Mutating a nanobody against a YrrS family protein

The surface this nanobody covers on its target, a YrrS family protein from Bacilli, is a patch of beta strands rich in aromatic side chains, bordered by loops carrying polar and acidic residues. All structures here are modeled, so read every effect on binding as a prediction, with no measurement behind it.

The target sequence, which may be one domain of the protein, is MNKKEVESSDSNVVEAFTADWQPVGTEQTGPHTTNYDDGSQDRKEIKHAAAMATGLDENNMTTYWVGNAGDQKVTTTVFNGNQSEIYRVSLTWHDGQGWQVNKVEKLKEPAH

The starting nanobody is EVQLVESGGGLVQAGGSLRLSCVASGIIPEDSPLAWYRQPPGNERDWVATIGKDFTMYADSVKGRFTVSRDNAKNTLYLQMNSLEPEDTATYYCWDHLTDIWGQGTLVTVSS

Co-folded model of the target and the binder:
């Protein structure tokens, strides 16, 4: 993983970075529309991708929000069990390949 | 469409307790995060606490003293404030994450 720090003008962002993350794979086929329902395959795959990109333990990670960020894009805000680390993660869907993280932002307080 | 109205503020001596209420005039989904913010006199609005479907989060300055809760049947968000300090003096606002709607605020004054 080739992590590169990026600058942010958002005062809520402590640090932001990109890397050469790959789409996480998917069992979903055909034309895709994001399913935001808790427990859906998209929510599971998004959570998995966010855990991989942030390094948080997926089994001890809570999702604050998942929201639309444009065509085939979402953001998700997640935090660890003791709430000491809050991240906003930007993702893009790729048909046949799954969700790909584009950017991770560490936050001072929860946001979408 | 949604309106938020805070109440329960007032004058209290240091070490005392208050409970703030925030009543919503519309339906707020159970999984939409609701938050308390406060604005001390002459200062910026600071995050205090957030409640979602299955989590609560607190600013470090209030952990262990403040408790956020919600009663979905009454469309009401609560903030129980214990062991109040003069530094807790502020106008307290509730905020709905989904609609980005703020209440008008309720003043809490903590005297030494």
């Amino acid at each position: 993983m080739n992590k590169k720090e990026v600058e942010s003008s958002d005062s809520n962002v402590v640090e932001a970075f990109t890397a050469d993350w790959q789409p996480v794979g998917t069992e979903q086929t055909g034309p895709h529309t994001t399913n935001y329902d808790d427990g859906s395959q998209d929510r599971k795959e998004i959570k998995h991708a966010a855990a991989m990109a942030t390094g948080l333990d997926e089994n001890n990670m809570t999702t604050y929000w998942v929201g639309n960020a444009g065509d085939q894009k979402v953001t998700t805000t997640v935090f660890n069990g003791n709430q000491s680390e809050i991240y906003r993660v930007s993702l893009t869907w790729h048909d046949g390949q799954g969700w790909q993280v584009n950017k991770v932002e560490k936050l001072k307080e929860p946001a979408h | 469409e949604v309106q938020l109205v805070e109440s329960g503020g007032g004058l209290v001596q240091a070490g005392g307790s208050l409970r703030l209420s925030c009543v919503a005039s519309g339906i707020i989904p159970e999984d939409s995060p609701l938050a308390w913010y406060r604005q001390p006199p002459g200062n910026e609005r600071d995050w205090v606490a957030t409640i979602g479907k299955d989590f609560t989060m607190y600013a470090d300055s209030v952990k262990g003293r403040f408790t956020v809760s919600r009663d979905n049947a009454k469309n009401t968000l609560y903030l129980q404030m214990n062991s109040l300090e003069p530094e807790d003096t502020a106008t307290y606002y509730c905020w709905d994450h989904l609609t980005d709607i703020w209440g008008q605020g309720t003043l809490v004054t903590v005297s030494s």

Numbering runs sequentially along each chain, with no antibody scheme. The target's strands contribute T62, T63, Y64, W65, F79 and I86, and its loops D38, Q83, E109, P110 and H112. Mutations are always in the binder. Each design is made from and compared with the best one so far, called the parent sequence.

The first design combines P33S and Y58S. P33, in CDR1, rests against target Y64 and W65, while Y58, in CDR2, only grazes target Q83. The pair is less likely to bind, by the model. No reliable bound arrangement emerges, so new contacts cannot be read. Losing proline's nonpolar ring may matter, but either mutation could be responsible.

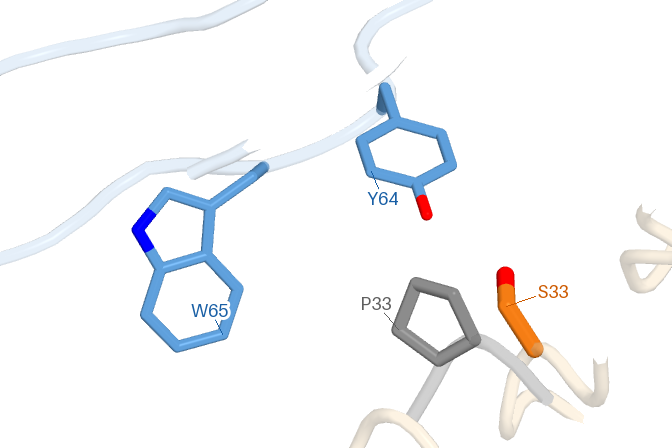
P33S beside target Y64 and W65, with the old side chain gray, the new one orange and target residues blue. Only one of the repeated predictions is pictured each time, with dashes for its possible hydrogen bonds; the text goes by what most predictions agree on, which may be fewer bonds.

F55L changes a CDR2 phenylalanine that lies against target T62, Y64 and F79. Predicted affinity is far lower, and the model cannot place the binder with confidence. Leucine is also hydrophobic, which suggests that these aromatic neighbors need the size or flat face of phenylalanine.

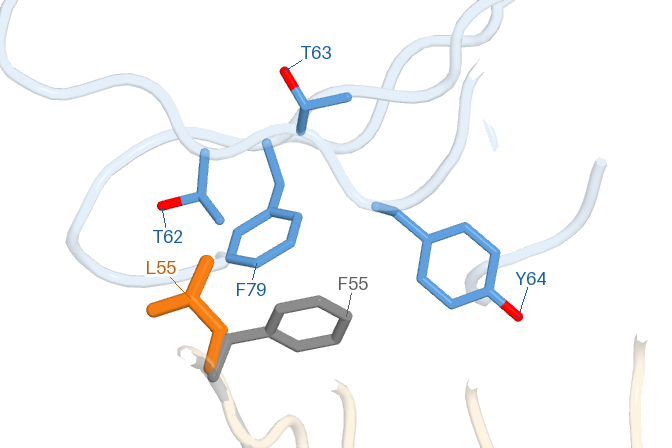
F55L overlaid on the parent's pose, with target T62, Y64 and F79.

Next, P33S and F55L together alter the binder's contacts with target W65, Y64, T62 and F79. The calculation strongly disfavors the combination and finds no dependable pose. F55L alone would be enough to account for this.

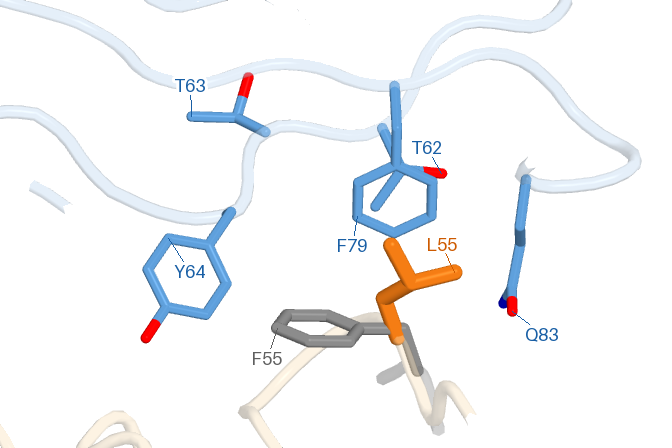
F55L in the P33S design, overlaid on the parent's pose near target T62, Y64 and F79.

D54Q and F55V change adjacent CDR2 residues: D54 brushes target T62, and F55 meets T62, Y64 and F79. This design is much less likely to bind, by the model, and its placement is uncertain. Valine probably fills too little of the ring's space, though D54Q may contribute.

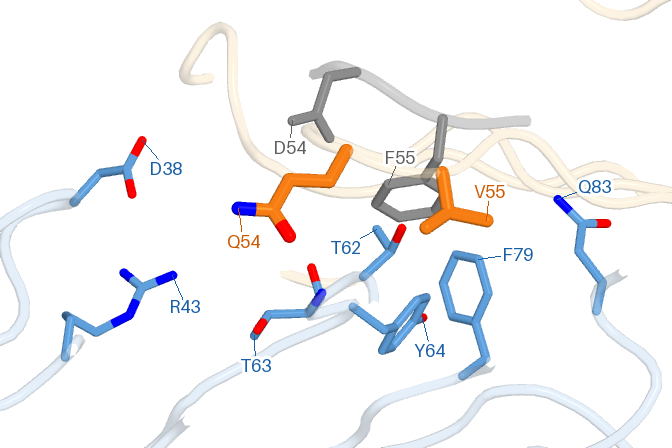
F55V and D54Q overlaid on the parent's pose, with target D38, T62, Y64 and F79.

Further along CDR2 come T56S and M57Q. T56 has a backbone hydrogen bond with target Q83, and M57 nestles among F79, Q83, I86 and P110. Predicted affinity falls sharply, with no trustworthy complex. Serine could keep a backbone bond, so suspicion falls on glutamine's polar amide in largely nonpolar surroundings.

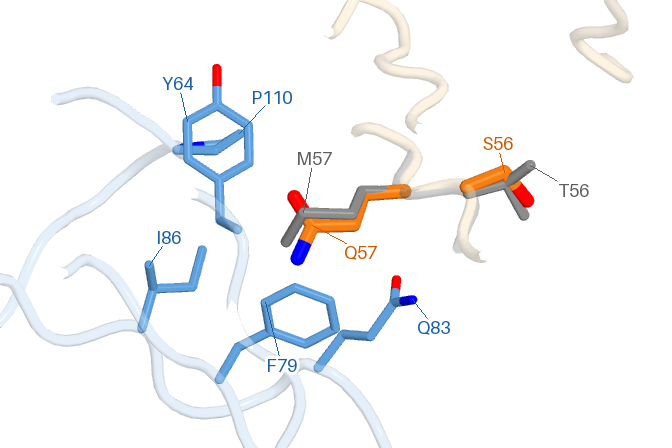
M57Q and T56S overlaid on the parent's pose, with target F79, Q83, I86 and P110.

T50Y replaces a small CDR2 residue in light contact with target Y64 and P110. It is heavily disfavored by the calculation, which settles on no clear pose. There may simply be no room for a ring.

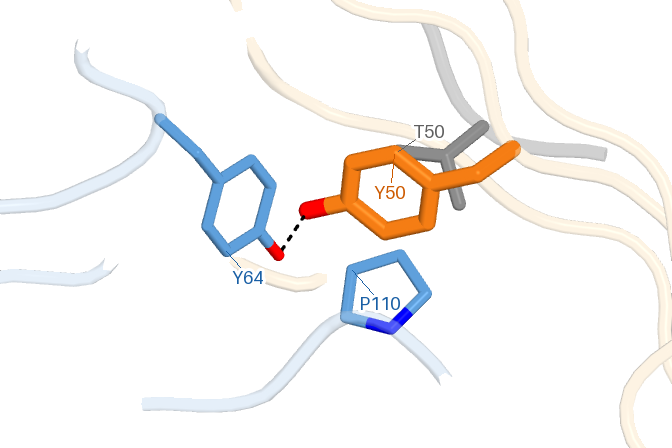
T50Y beside target Y64 and P110.

M57S comes with W95M, changing the methionine against target F79, Q83, I86 and P110 and a CDR3 tryptophan that skims Y64. By the model, binding becomes far less likely, and the arrangement is unresolved. Both side chains shrink, and their effects cannot be separated here.

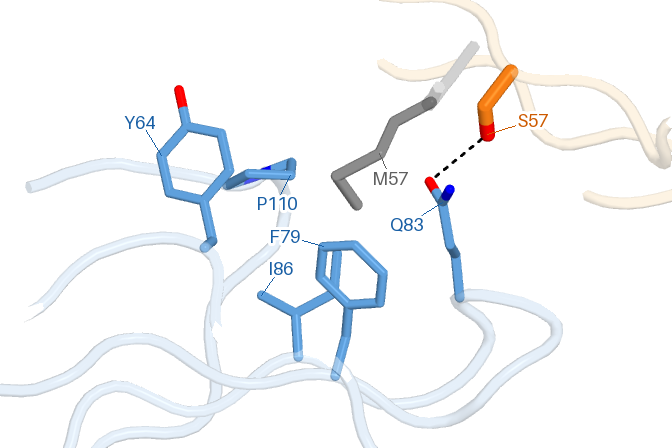
M57S among target F79, Q83, I86 and P110.

F55M and Y58N replace the ring on target T62, Y64 and F79 and the tyrosine at the edge of Q83. Predicted affinity is lower, without a reliable pose. Flexible methionine may be a poor substitute for a rigid ring.

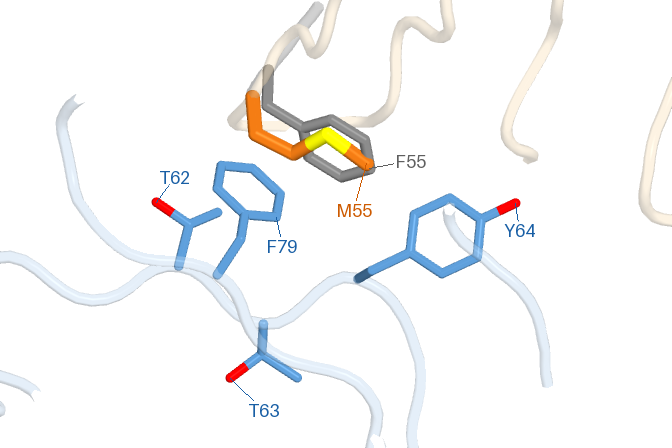
F55M in the Y58N design, with target T62, Y64 and F79.

K53R and M57V change a CDR2 lysine that just reaches target D38 and the methionine among F79, Q83, I86 and P110. The calculation strongly disfavors them and leaves the binder's position in doubt. Arginine keeps the positive charge, so valine's short reach is the likelier cause.

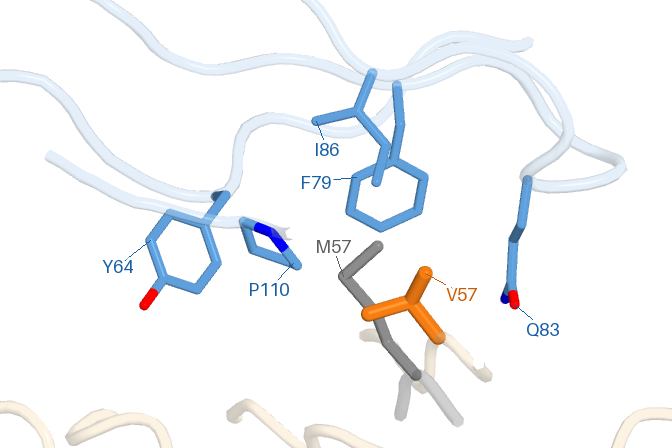
M57V with target F79, Q83, I86 and P110.

F55M alone changes only the residue facing target T62, Y64 and F79. Predicted affinity is much lower, again with no convincing complex. Like leucine, methionine suggests that being nonpolar is not enough here. Why the version with Y58N suffers less is unexplained.

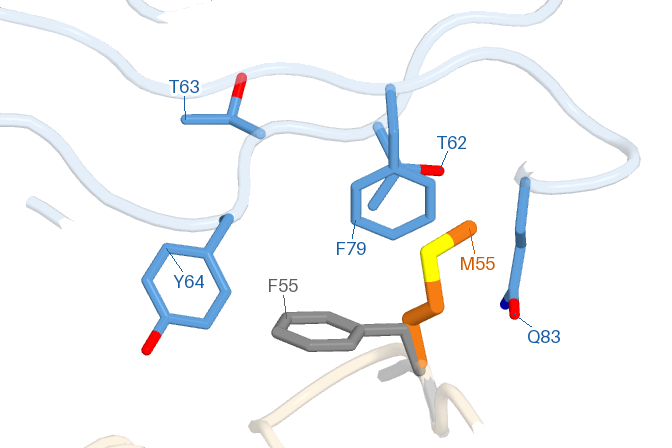
F55M overlaid on the parent's pose, with target T62, Y64 and F79.

M57S alone isolates the side chain that spans target F79, Q83, I86 and P110. The design is far less likely to bind, by the model, and has no settled pose. Small, polar serine presumably leaves that hydrophobic surface uncovered.

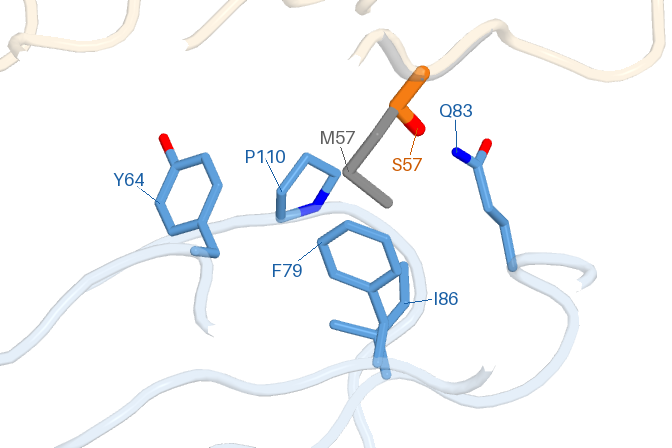
M57S overlaid on the parent's pose, with target F79, Q83, I86 and P110.

F55Y adds a hydroxyl to the ring against target T62, Y64 and F79, while Y58I replaces the tyrosine grazing Q83. Predicted affinity drops steeply, and no credible pose results. The hydroxyl may be crowded or buried without a partner, but Y58I prevents a firm conclusion.

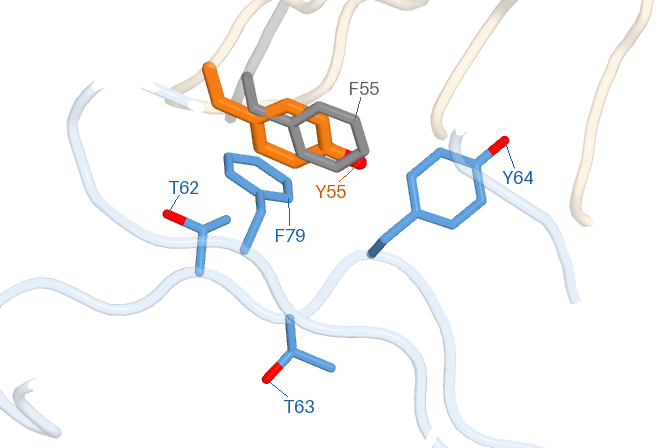
F55Y with target T62, Y64 and F79.

Another design pairs M57S, at target F79, Q83, I86 and P110, with H97N. H97, in CDR3, touches target Y64, W65 and H112 and hydrogen-bonds to H112. The pair is strongly disfavored by the calculation, with the complex uncertain. Since M57S does this alone, we learn little about asparagine.

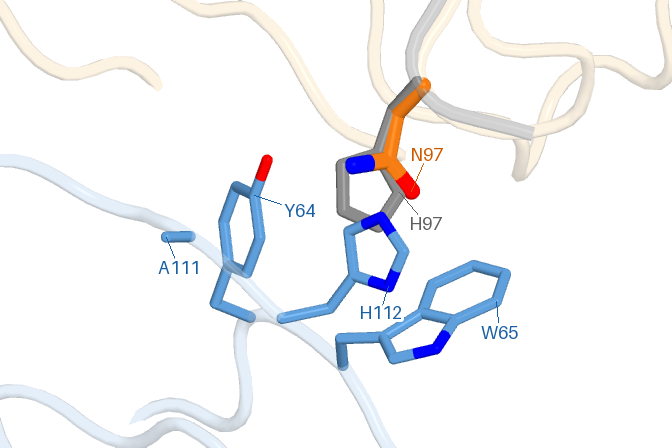
H97N overlaid on the parent's pose, with target Y64, W65 and H112.

F55L and Y58H swap out the rings that meet target T62, Y64 and F79 and brush Q83. The model rates binding much less likely and offers no firm placement. Histidine at binder position 58 evidently does not make up for leucine at 55.

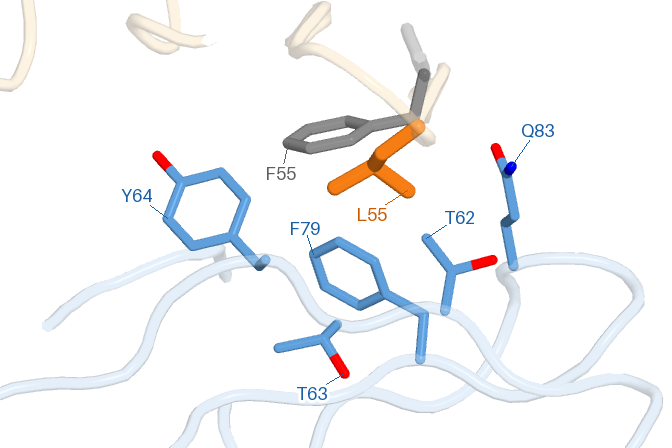
F55L in the Y58H design, with target T62, Y64, F79 and Q83.

T50W puts tryptophan where threonine lightly touches target Y64 and P110. Predicted affinity is far lower, and the pose is unreliable. Together with T50Y, this points to a space too tight for bulky residues.

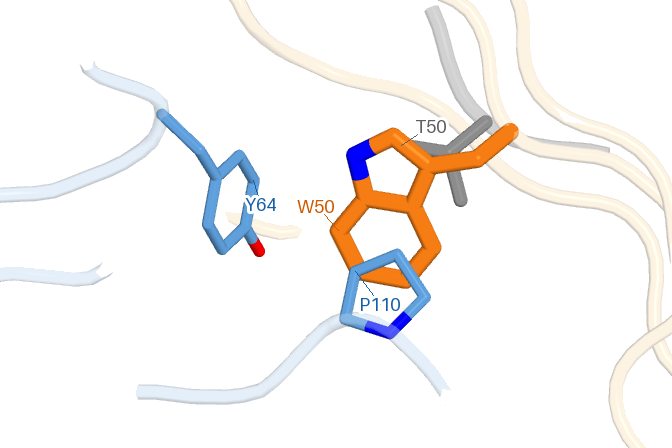
T50W beside target Y64 and P110.

L98K changes a CDR3 leucine that leans on target W65. This design is much more likely to bind, by the model, and becomes the parent sequence. K98 still lies against W65, while contacts shift elsewhere. Binder T50 now presses on target Y64 and hydrogen-bonds to it, and M57 reaches Y64 too. Binder P33 loses Y64, and framework Y37 loses its hydrogen bond to target E109. Lysine can lay its carbon chain along a tryptophan while keeping its charge in water, which may let the binder sit better, but the contacts do not establish the cause.

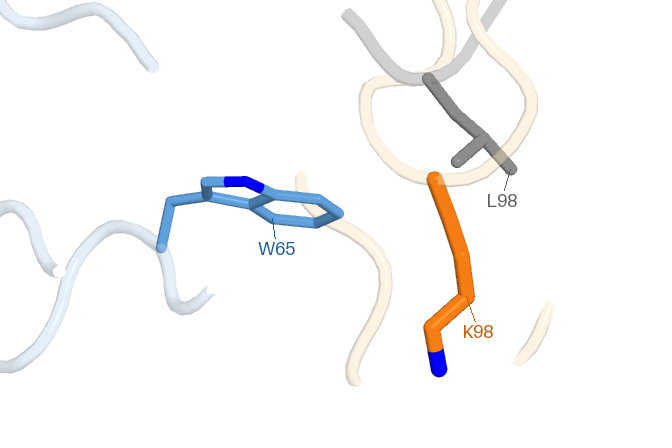
L98K beside target W65.

H97M and T99N are then made in CDR3. In this parent, H97 contacts target Y64, W65 and H112 and hydrogen-bonds to Y64, while T99 has no stable contact. Predicted affinity is higher, and both mutations join L98K in the parent sequence. M97 lies against Y64 and W65, giving up the hydrogen bond and H112, and N99 makes no lasting contact. Binder P33 leaves W65, and binder D31 comes near target D38, a pairing of like charges. Methionine may fit the aromatic pair better, though this design cannot apportion the credit.

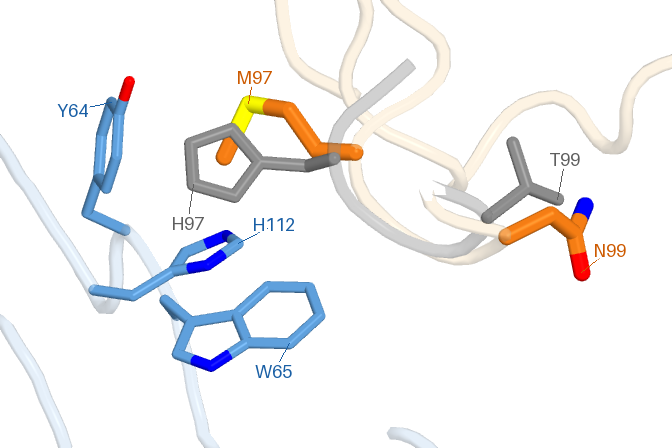
H97M and T99N with target Y64, W65 and H112.

M97H restores histidine where methionine touches target Y64 and W65, keeping N99. The calculation disfavors it, so M97 stays. H97 contacts Y64 and H112, with a hydrogen bond to Y64 and a backbone one to H112, but misses W65. Binder P33 and K98 regain W65, and D31 moves away from target D38. This comparison isolates position 97 and suggests that nonpolar contact across both rings is worth more than those hydrogen bonds.

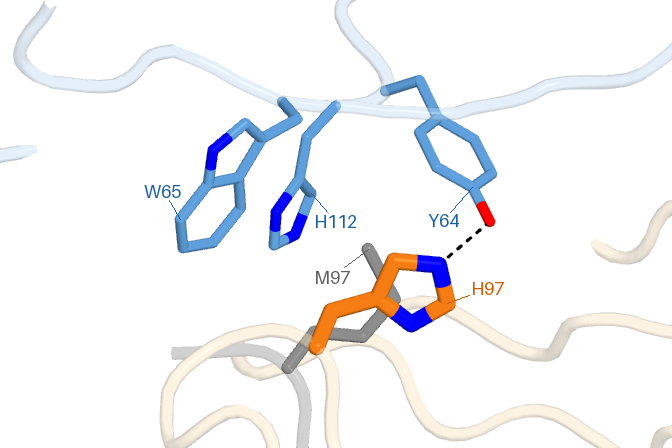
M97H with target Y64, W65 and H112.

M57V shortens a side chain that now touches target Y64, F79, Q83, I86 and P110. Predicted affinity is lower, and the parent sequence keeps M57. Valine retains only Q83 and P110. Although binder D31 no longer sits near target D38, losing Y64, F79 and I86 probably outweighs that relief.

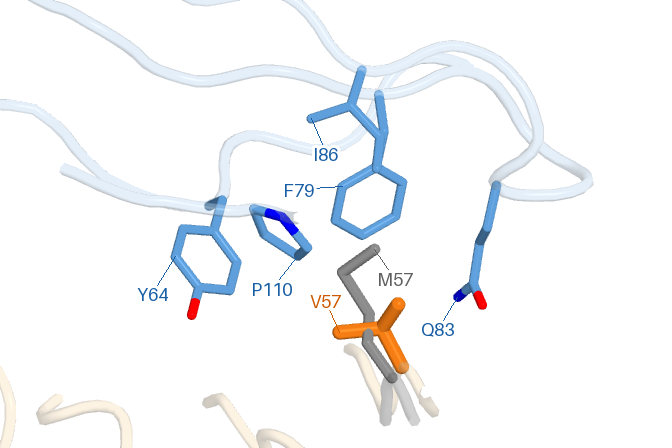
M57V with target Y64, F79, Q83, I86 and P110.

The best design overall carries H97M, L98K and T99N. Its predicted affinity is far higher than that of the starting nanobody, and its interface is modeled with confidence.

Its sequence is EVQLVESGGGLVQAGGSLRLSCVASGIIPEDSPLAWYRQPPGNERDWVATIGKDFTMYADSVKGRFTVSRDNAKNTLYLQMNSLEPEDTATYYCWDMKNDIWGQGTLVTVSS

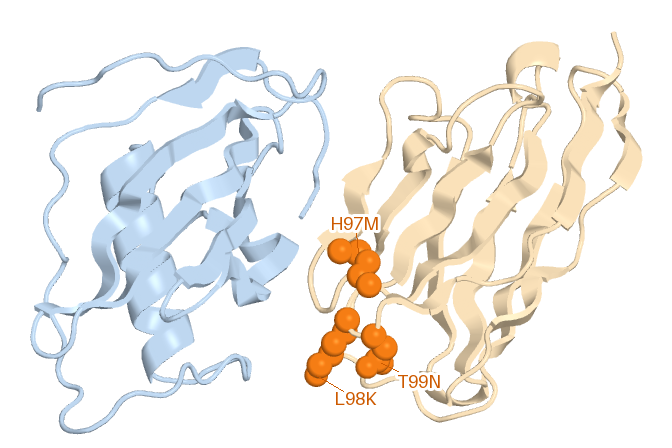
The whole final complex, with the target pale blue, the binder pale orange and side chains that differ from the start as orange spheres.

For this target, the predictions favor a binder that surrounds Y64 and covers the nonpolar surface nearby. In CDR2, that means phenylalanine at 55 against target T62, Y64 and F79, a long, nonpolar methionine at 57 reaching F79, I86 and P110, and a small threonine at 50 that hydrogen-bonds to Y64. In CDR3, they favor methionine at 97 across target Y64 and W65, and lysine over leucine at 98, although K98 is not a steady contact in the best design. Completing the interface, binder W47 rests on target E109 and P110, W95 on H112, and T56 keeps its backbone bond with Q83. The predictions argue against large rings at 50, nonaromatic residues at 55, short or polar residues at 57, and trading methionine for histidine at 97 to gain hydrogen bonds.